The chemical problem on this molybdopterin synthase sulfur carrier subunit, from a Chloroflexota bacterium, is that the site mixes greasy and polar surface. Aromatic side chains lie exposed on its strands, with charged groups and loop backbone close by, and any polar group that a binder covers gives up water.

Target sequence: MQITVRFFASLRQTTGISDCTLDVPDGTNLQQAVELLIARYPSLAAHQASWHFAVNQTYAEPDTLLKPGDIISIFPYMAGG

Starting minibinder, 75 residues: SPEEEEKEIERFADILREKLEIAIKEGKLDPNDEKGLYKFGFEIINEASEDGENVDKLMEALERVVKEIFEEANQ

The predicted pose of the binder on its target:
Amino acid sequence: MQITVRFFASLRQTTGISDCTLDVPDGTNLQQAVELLIARYPSLAAHQASWHFAVNQTYAEPDTLLKPGDIISIFPYMAGG
Amino acid sequence: SPEEEEKEIERFADILREKLEIAIKEGKLDPNDEKGLYKFGFEIINEASEDGENVDKLMEALERVVKEIFEEANQ
Repeated sequence: MQITVRFFASLRQTTGISDCTLDVPDGTNLQQAVELLIARYPSLAAHQASWHFAVNQTYAEPDTLLKPGDIISIFPYMAGG
Repeated sequence: SPEEEEKEIERFADILREKLEIAIKEGKLDPNDEKGLYKFGFEIINEASEDGENVDKLMEALERVVKEIFEEANQ
């Protein structure tokens, strides 16, 4: 299935893009999609349990099951200061 | 045009900031709770973008507002 990923704030600089598409197996959850994303963009190797995610317009947890055509929005964590 | 897009994002940010600040004043939202700020903001965006139009600009505006609120609370 195909999903869309959107990067916000400093993550655009880290990846060099504002969005991308991923082809993931049916039944993939958010955490698994993030792992595939980091494999594609190793500059995200500081994969943080602290990123904020939306699936479409709903705040999402790592175990959120993805559907075909879902849009993941990723925001960096600021409290790391 | 880029200038018109930026003005629209700023207008959305003003609206989002007002709604978030009202929730903070009412004790419904903690300005130190990043997760809570984003959750509340996404609910506003979901209600405001019934047809999905402007979602990208609203998400951009929300990131700016959450950053501003969080920084002000942690100065």

All the structures and outcomes here are computed predictions, not measurements.

At the start, the binder's helix 2 lays Tyr38 and Phe42 against target Tyr59 and Phe75. Its helix 3 runs from target Arg6 and Phe8 to the loop carrying Met78 and Ala79.

## Step 1: N46R + E63A

Following N46R + E63A, the binder is predicted to bind more strongly. On helix 2, Asn46 only rests against target Gln57, whereas Arg46 also hydrogen bonds to that residue's backbone and to Thr58. On helix 3, Ala63 keeps Glu63's contact with target Phe75 but leaves Ala9, whose backbone now bonds to binder Glu60. Longer polar reach and less charge beside a ring could both help, though their shares are unknown. This becomes the current lead.

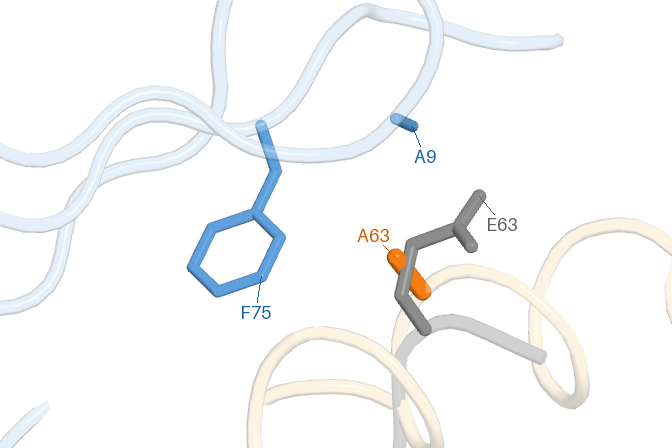
E63A beside target Ala9 and Phe75, with the old side chain gray, the new one orange and target residues blue. These views use one predicted model apiece and draw its polar contacts as dashes; the description keeps to bonds found in a majority of the models.

## Step 2: F42M + E60R

If the lead acquires F42M + E60R, the complex is expected to be far less stable. Met42 touches target Ala54, Tyr59 and Phe75 just as the phenylalanine does. On helix 3, however, Arg60 gives up the bond to target Ala9 and turns a salt bridge with Arg12 into a meeting of like charges. Repulsion is a plausible cause, but losing the ring may also count. Neither change is kept.

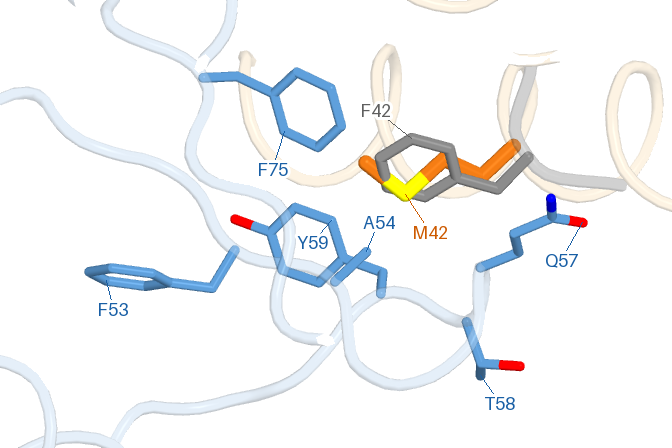
F42M with target Ala54, Tyr59, Phe75 and their neighbours.

## Step 3: K67A

Next to the current lead, the K67A variant binds about equally well in the model. Lysine and alanine both touch target Met78 from helix 3, so the long charged tip seems to add little. The lead keeps Lys67.

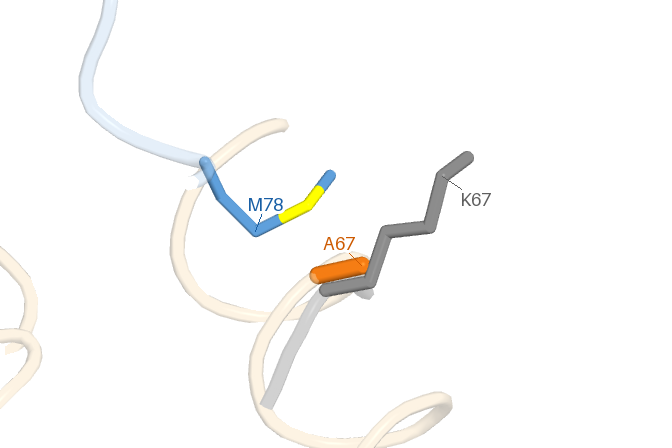
K67A beside target Met78.

## Step 4: D56G + M59Q

With D56G + M59Q, predicted binding is far weaker. Asp56's salt bridge to target Arg6 disappears, and the glycine, which may also loosen helix 3, only grazes Arg6 and Phe8. Gln59 keeps methionine's contacts with target Phe8 and Phe75, loses Gln57 and hydrogen bonds to Ser73. That bond may not repay the cost of placing an amide among aromatic rings. The lead stands.

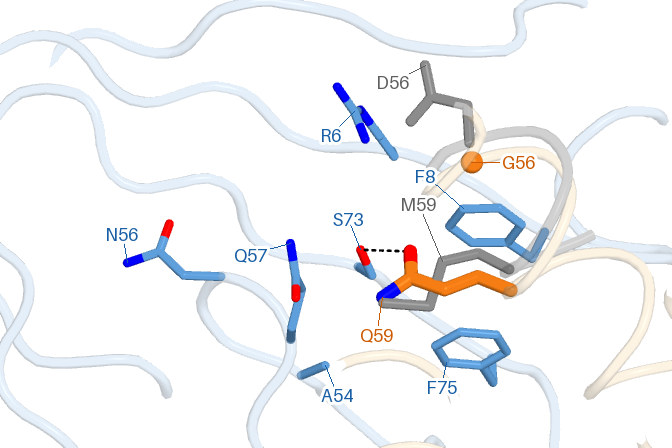
D56G and M59Q with target residues including Arg6, Phe8, Ser73 and Phe75.

## Step 5: F42M + D56G

Give the lead F42M + D56G, and the modelled complex is less stable, so both are dropped. Met42 again keeps the ring's partners, while Gly56 again forfeits the salt bridge to target Arg6. The setback is smaller than in steps 2 and 4, which suggests that E60R and M59Q do harm of their own there, although none of these changes is tested alone.

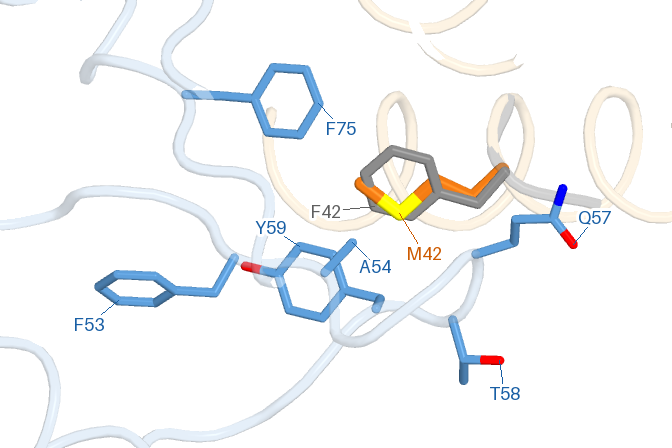
F42M facing target Phe53, Ala54, Gln57, Thr58, Tyr59 and Phe75.

## Step 6: K35E

Compared with the lead, the K35E variant is predicted to bind worse. Lys35, on helix 2, lies against target Tyr59 and pairs with Glu61. With glutamate there, the binder sits in a different pose, and the new side chain merely brushes target Tyr77. Putting an acid opposite an acid probably disfavors the original placement. Lys35 stays.

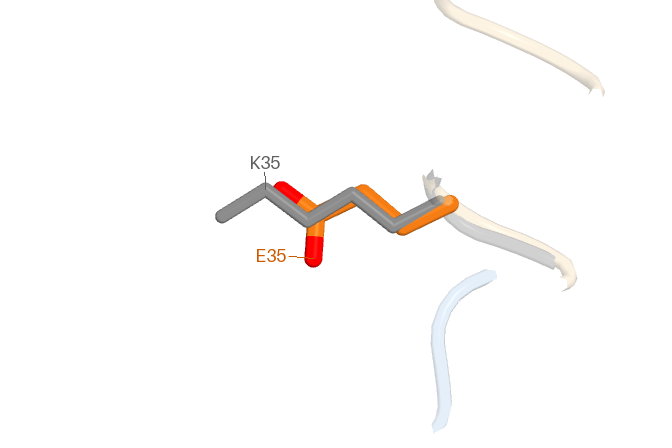
K35E, with the old binder laid onto the new pose.

## Step 7: S49K

After S49K, computed binding is stronger. Ser49, on helix 2, has no lasting contact with the target, but lysine reaches across and hydrogen bonds to Gln57. A longer donor apparently recruits this loop residue from a position too distant for serine. The current lead now carries N46R + S49K + E63A.

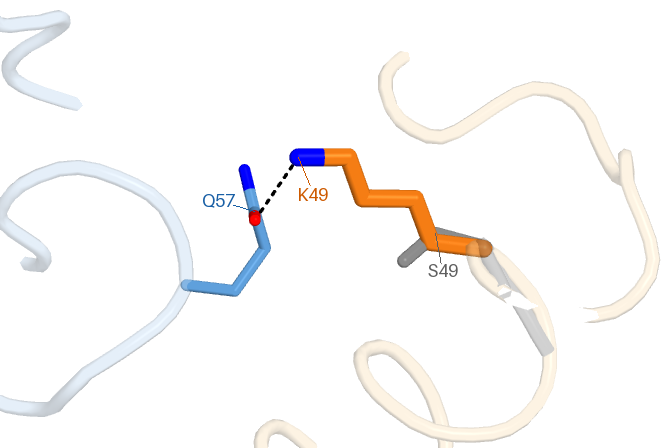
S49K beside target Gln57.

## Step 8: K67A

Assuming this new lead acquires K67A, the complex is predicted to be about as stable as before. Alanine again preserves the contact with target Met78, in agreement with step 3. The change is not carried forward.

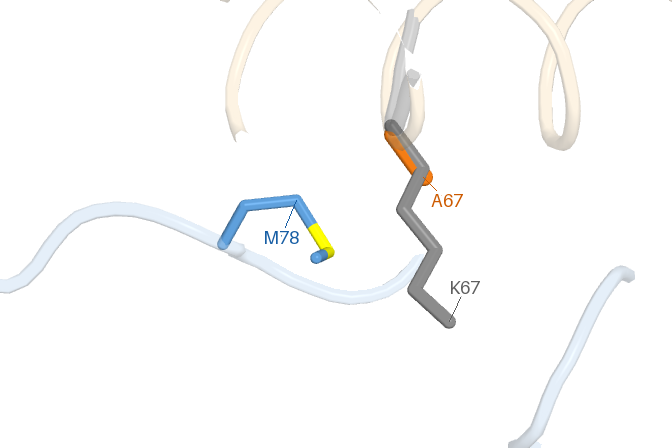
K67A and target Met78.

## Step 9: F70V

Set against the lead, the F70V variant is expected to bind about as well. On helix 3, valine meets target Met78 and Ala79 as phenylalanine does, so a modest hydrophobic group seems sufficient for this loop. Phe70 remains.

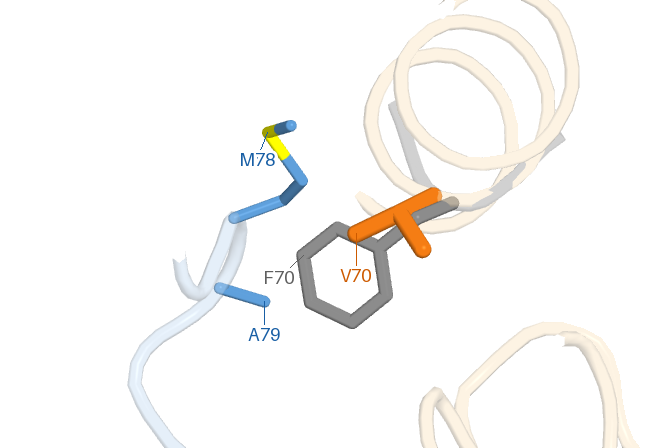
F70V beside target Met78 and Ala79.

## Step 10: M59F

Following M59F, the modelled binder holds the target more weakly. The ring keeps methionine's contacts with target Phe8, Gln57 and Phe75 and adds Ala54 and Ser73, but binder Lys49 loses its hydrogen bond to Gln57. A rigid, bulky group may crowd a spot that flexible methionine fits, so touching more residues need not mean a better fit. Met59 is retained.

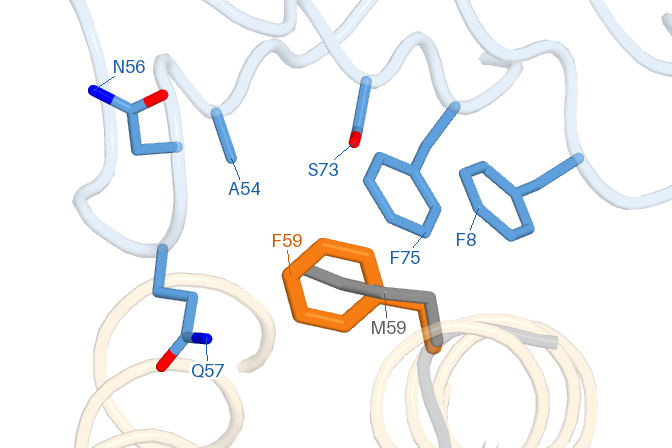
M59F among target Phe8, Ala54, Asn56, Gln57, Ser73 and Phe75.

## Step 11: E50K

If the binder takes on E50K, computed stability stays about the same. Neither side chain makes a persistent target contact from this helix 2 position, which probably explains why a charge reversal is tolerated here but not at Lys35. The lead is unchanged.

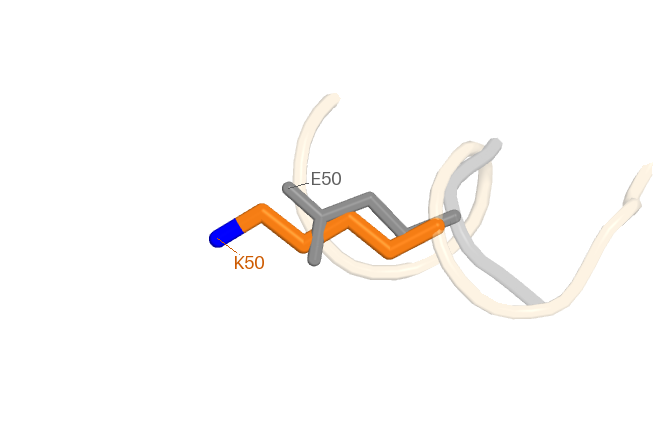
E50K, with no target residue near enough to be drawn.

## Step 12: F70I

Next to the lead, the F70I variant has roughly equal predicted affinity. Isoleucine keeps the contact with target Ala79 and lets go of Met78, at no evident cost. As with valine, the ring looks dispensable, but replacing it brings no gain and Phe70 stays.

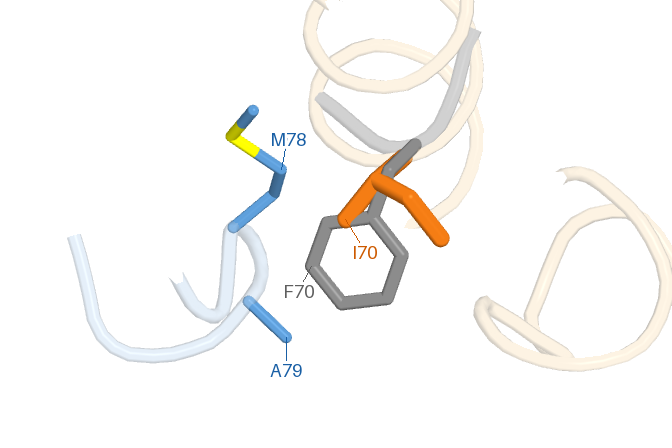
F70I with target Met78 and Ala79.

## Step 13: Y38F

With Y38F, the binder is expected to bind about as strongly as before. Phe38 keeps tyrosine's contacts with target His52, Tyr59 and Phe75 and also reaches Met78, which gains binder Val66 as a neighbour and loses Phe70. The ring, more than the hydroxyl, appears to do the work. The lead retains Tyr38.

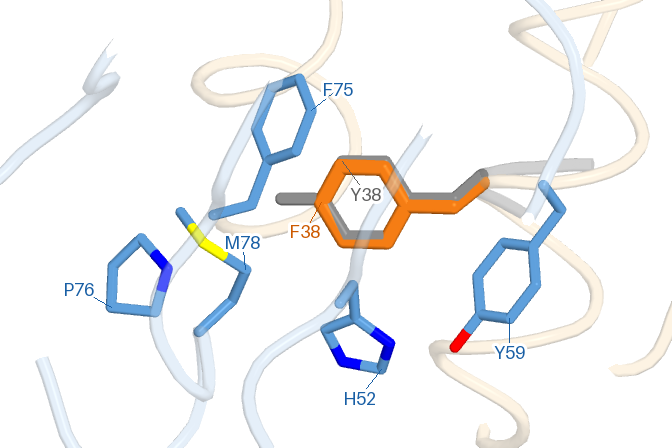
Y38F among target His52, Tyr59, Phe75, Pro76 and Met78.

## Step 14: R17K + K67A

Add R17K + K67A, and the modelled complex is about as stable as the lead's. Position 17, on helix 1, has no regular target partner with either side chain, and Ala67 still touches target Met78. Neither change is adopted.

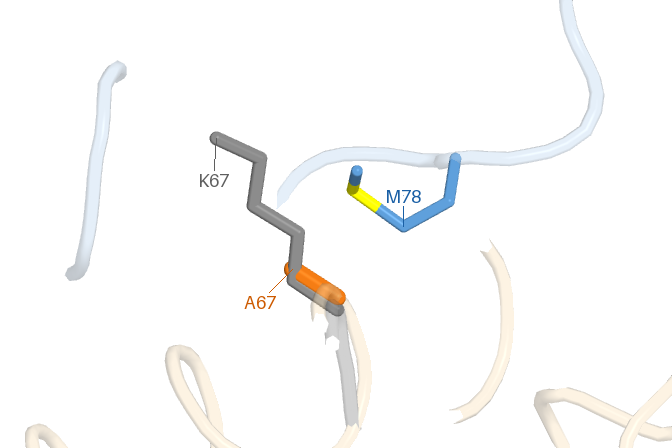
K67A next to target Met78.

## Step 15: E34L + K39Y

Relative to the lead, the E34L + K39Y variant is predicted to bind far worse. Both positions lie on helix 2. Glu34 nestles against target His52, Tyr77 and Met78, hydrogen bonding to His52 and to the backbone of Met78 and Ala79. Leucine's side chain cannot make those bonds and touches only Tyr77, while binder Phe70 loses Ala79. Tyr39 keeps lysine's contact with target Tyr59, so suspicion falls on position 34, though the pair cannot prove it. Both are discarded.

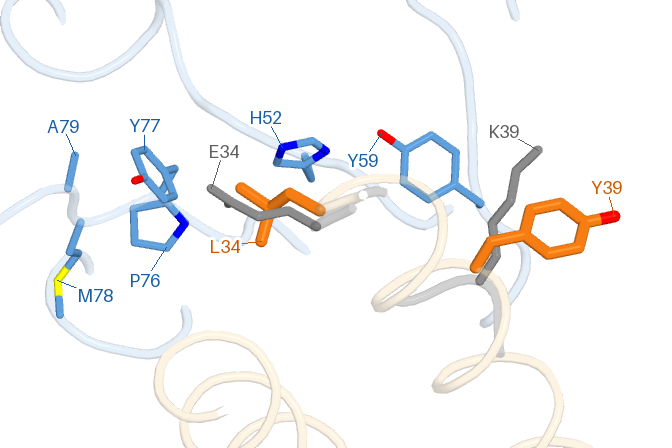
E34L and K39Y with target His52, Tyr59 and the loop from Pro76 to Ala79.

## Step 16: E34N + K39L

After E34N + K39L, computed binding is much weaker, and the lead stands. Asn34 retains glutamate's packing and its bond to the target's Met78 backbone, but not the bonds to His52 and Ala79. Leu39 still leans on target Tyr59. A shorter, neutral amide seems a poor substitute for the carboxylate, although losing Lys39's charge could contribute.

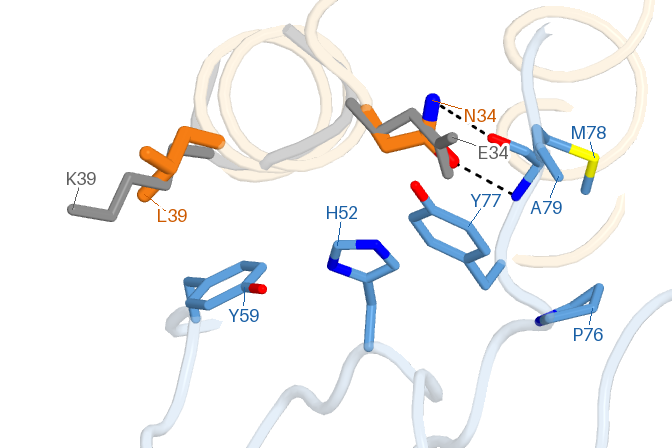
E34N and K39L near target His52, Tyr59, Tyr77, Met78 and Ala79.

## Step 17: E34Y

Assuming the binder acquires E34Y alone, the complex is predicted to be far less stable. Tyrosine touches only target Tyr77, and the hydrogen bonds to His52, Met78 and Ala79 vanish. With Lys39 intact, this loss traces to position 34, supporting the reading of steps 15 and 16. Glu34 stays.

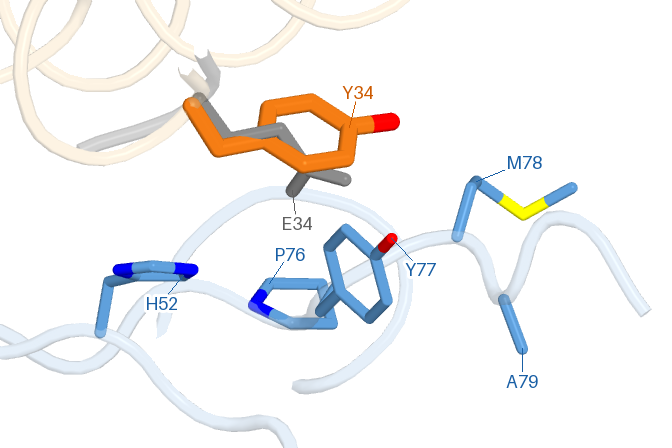
E34Y with target His52 and the loop from Pro76 to Ala79.

## The final design and what the target wants

The best design overall is the lead from step 7, N46R + S49K + E63A. It is predicted to bind far better than the start, and its interface is modelled with confidence.

Final sequence: SPEEEEKEIERFADILREKLEIAIKEGKLDPNDEKGLYKFGFEIIREAKEDGENVDKLMEALARVVKEIFEEANQ

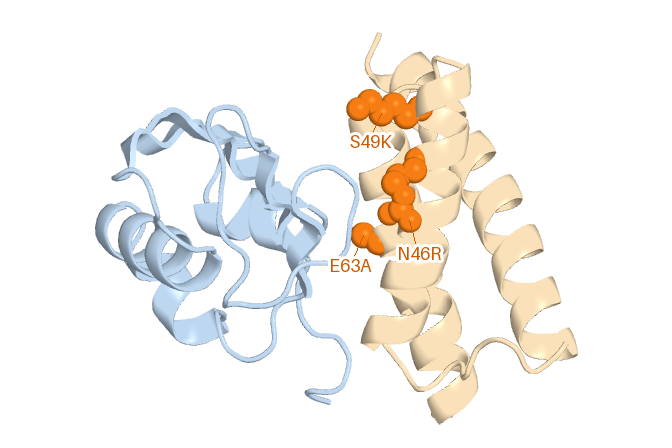
The whole final complex, with the target pale blue, the binder pale orange and side chains that differ from the start as orange spheres.

The predictions favor a hydrophobic centre with well matched polar groups around it. Over the target's Phe75 and its neighbours, that means an aromatic ring at binder position 38 and flexible methionine at 59. Phenylalanine at 42 and alanine at 63 also look suitable, though both are judged only from paired changes.

Around that centre, they favor binder Glu34 for target His52 and the Met78 and Ala79 backbone, a positive charge at 35 opposite target Glu61, and long hydrogen bond donors at 49 and probably 46 for target Gln57. Paired changes also point to acids at 56 and 60. In the final model, binder Asp56 bridges to target Arg6, while Glu60 bonds to the Ala9 backbone without its earlier salt bridge to Arg12.

Binder positions 17, 50, 67 and 70 tolerate the substitutions tried. What the predictions discourage is replacing Glu34, setting like charges face to face, adding bulk at 59 and, less certainly, putting a polar group at 59 or glycine at 56.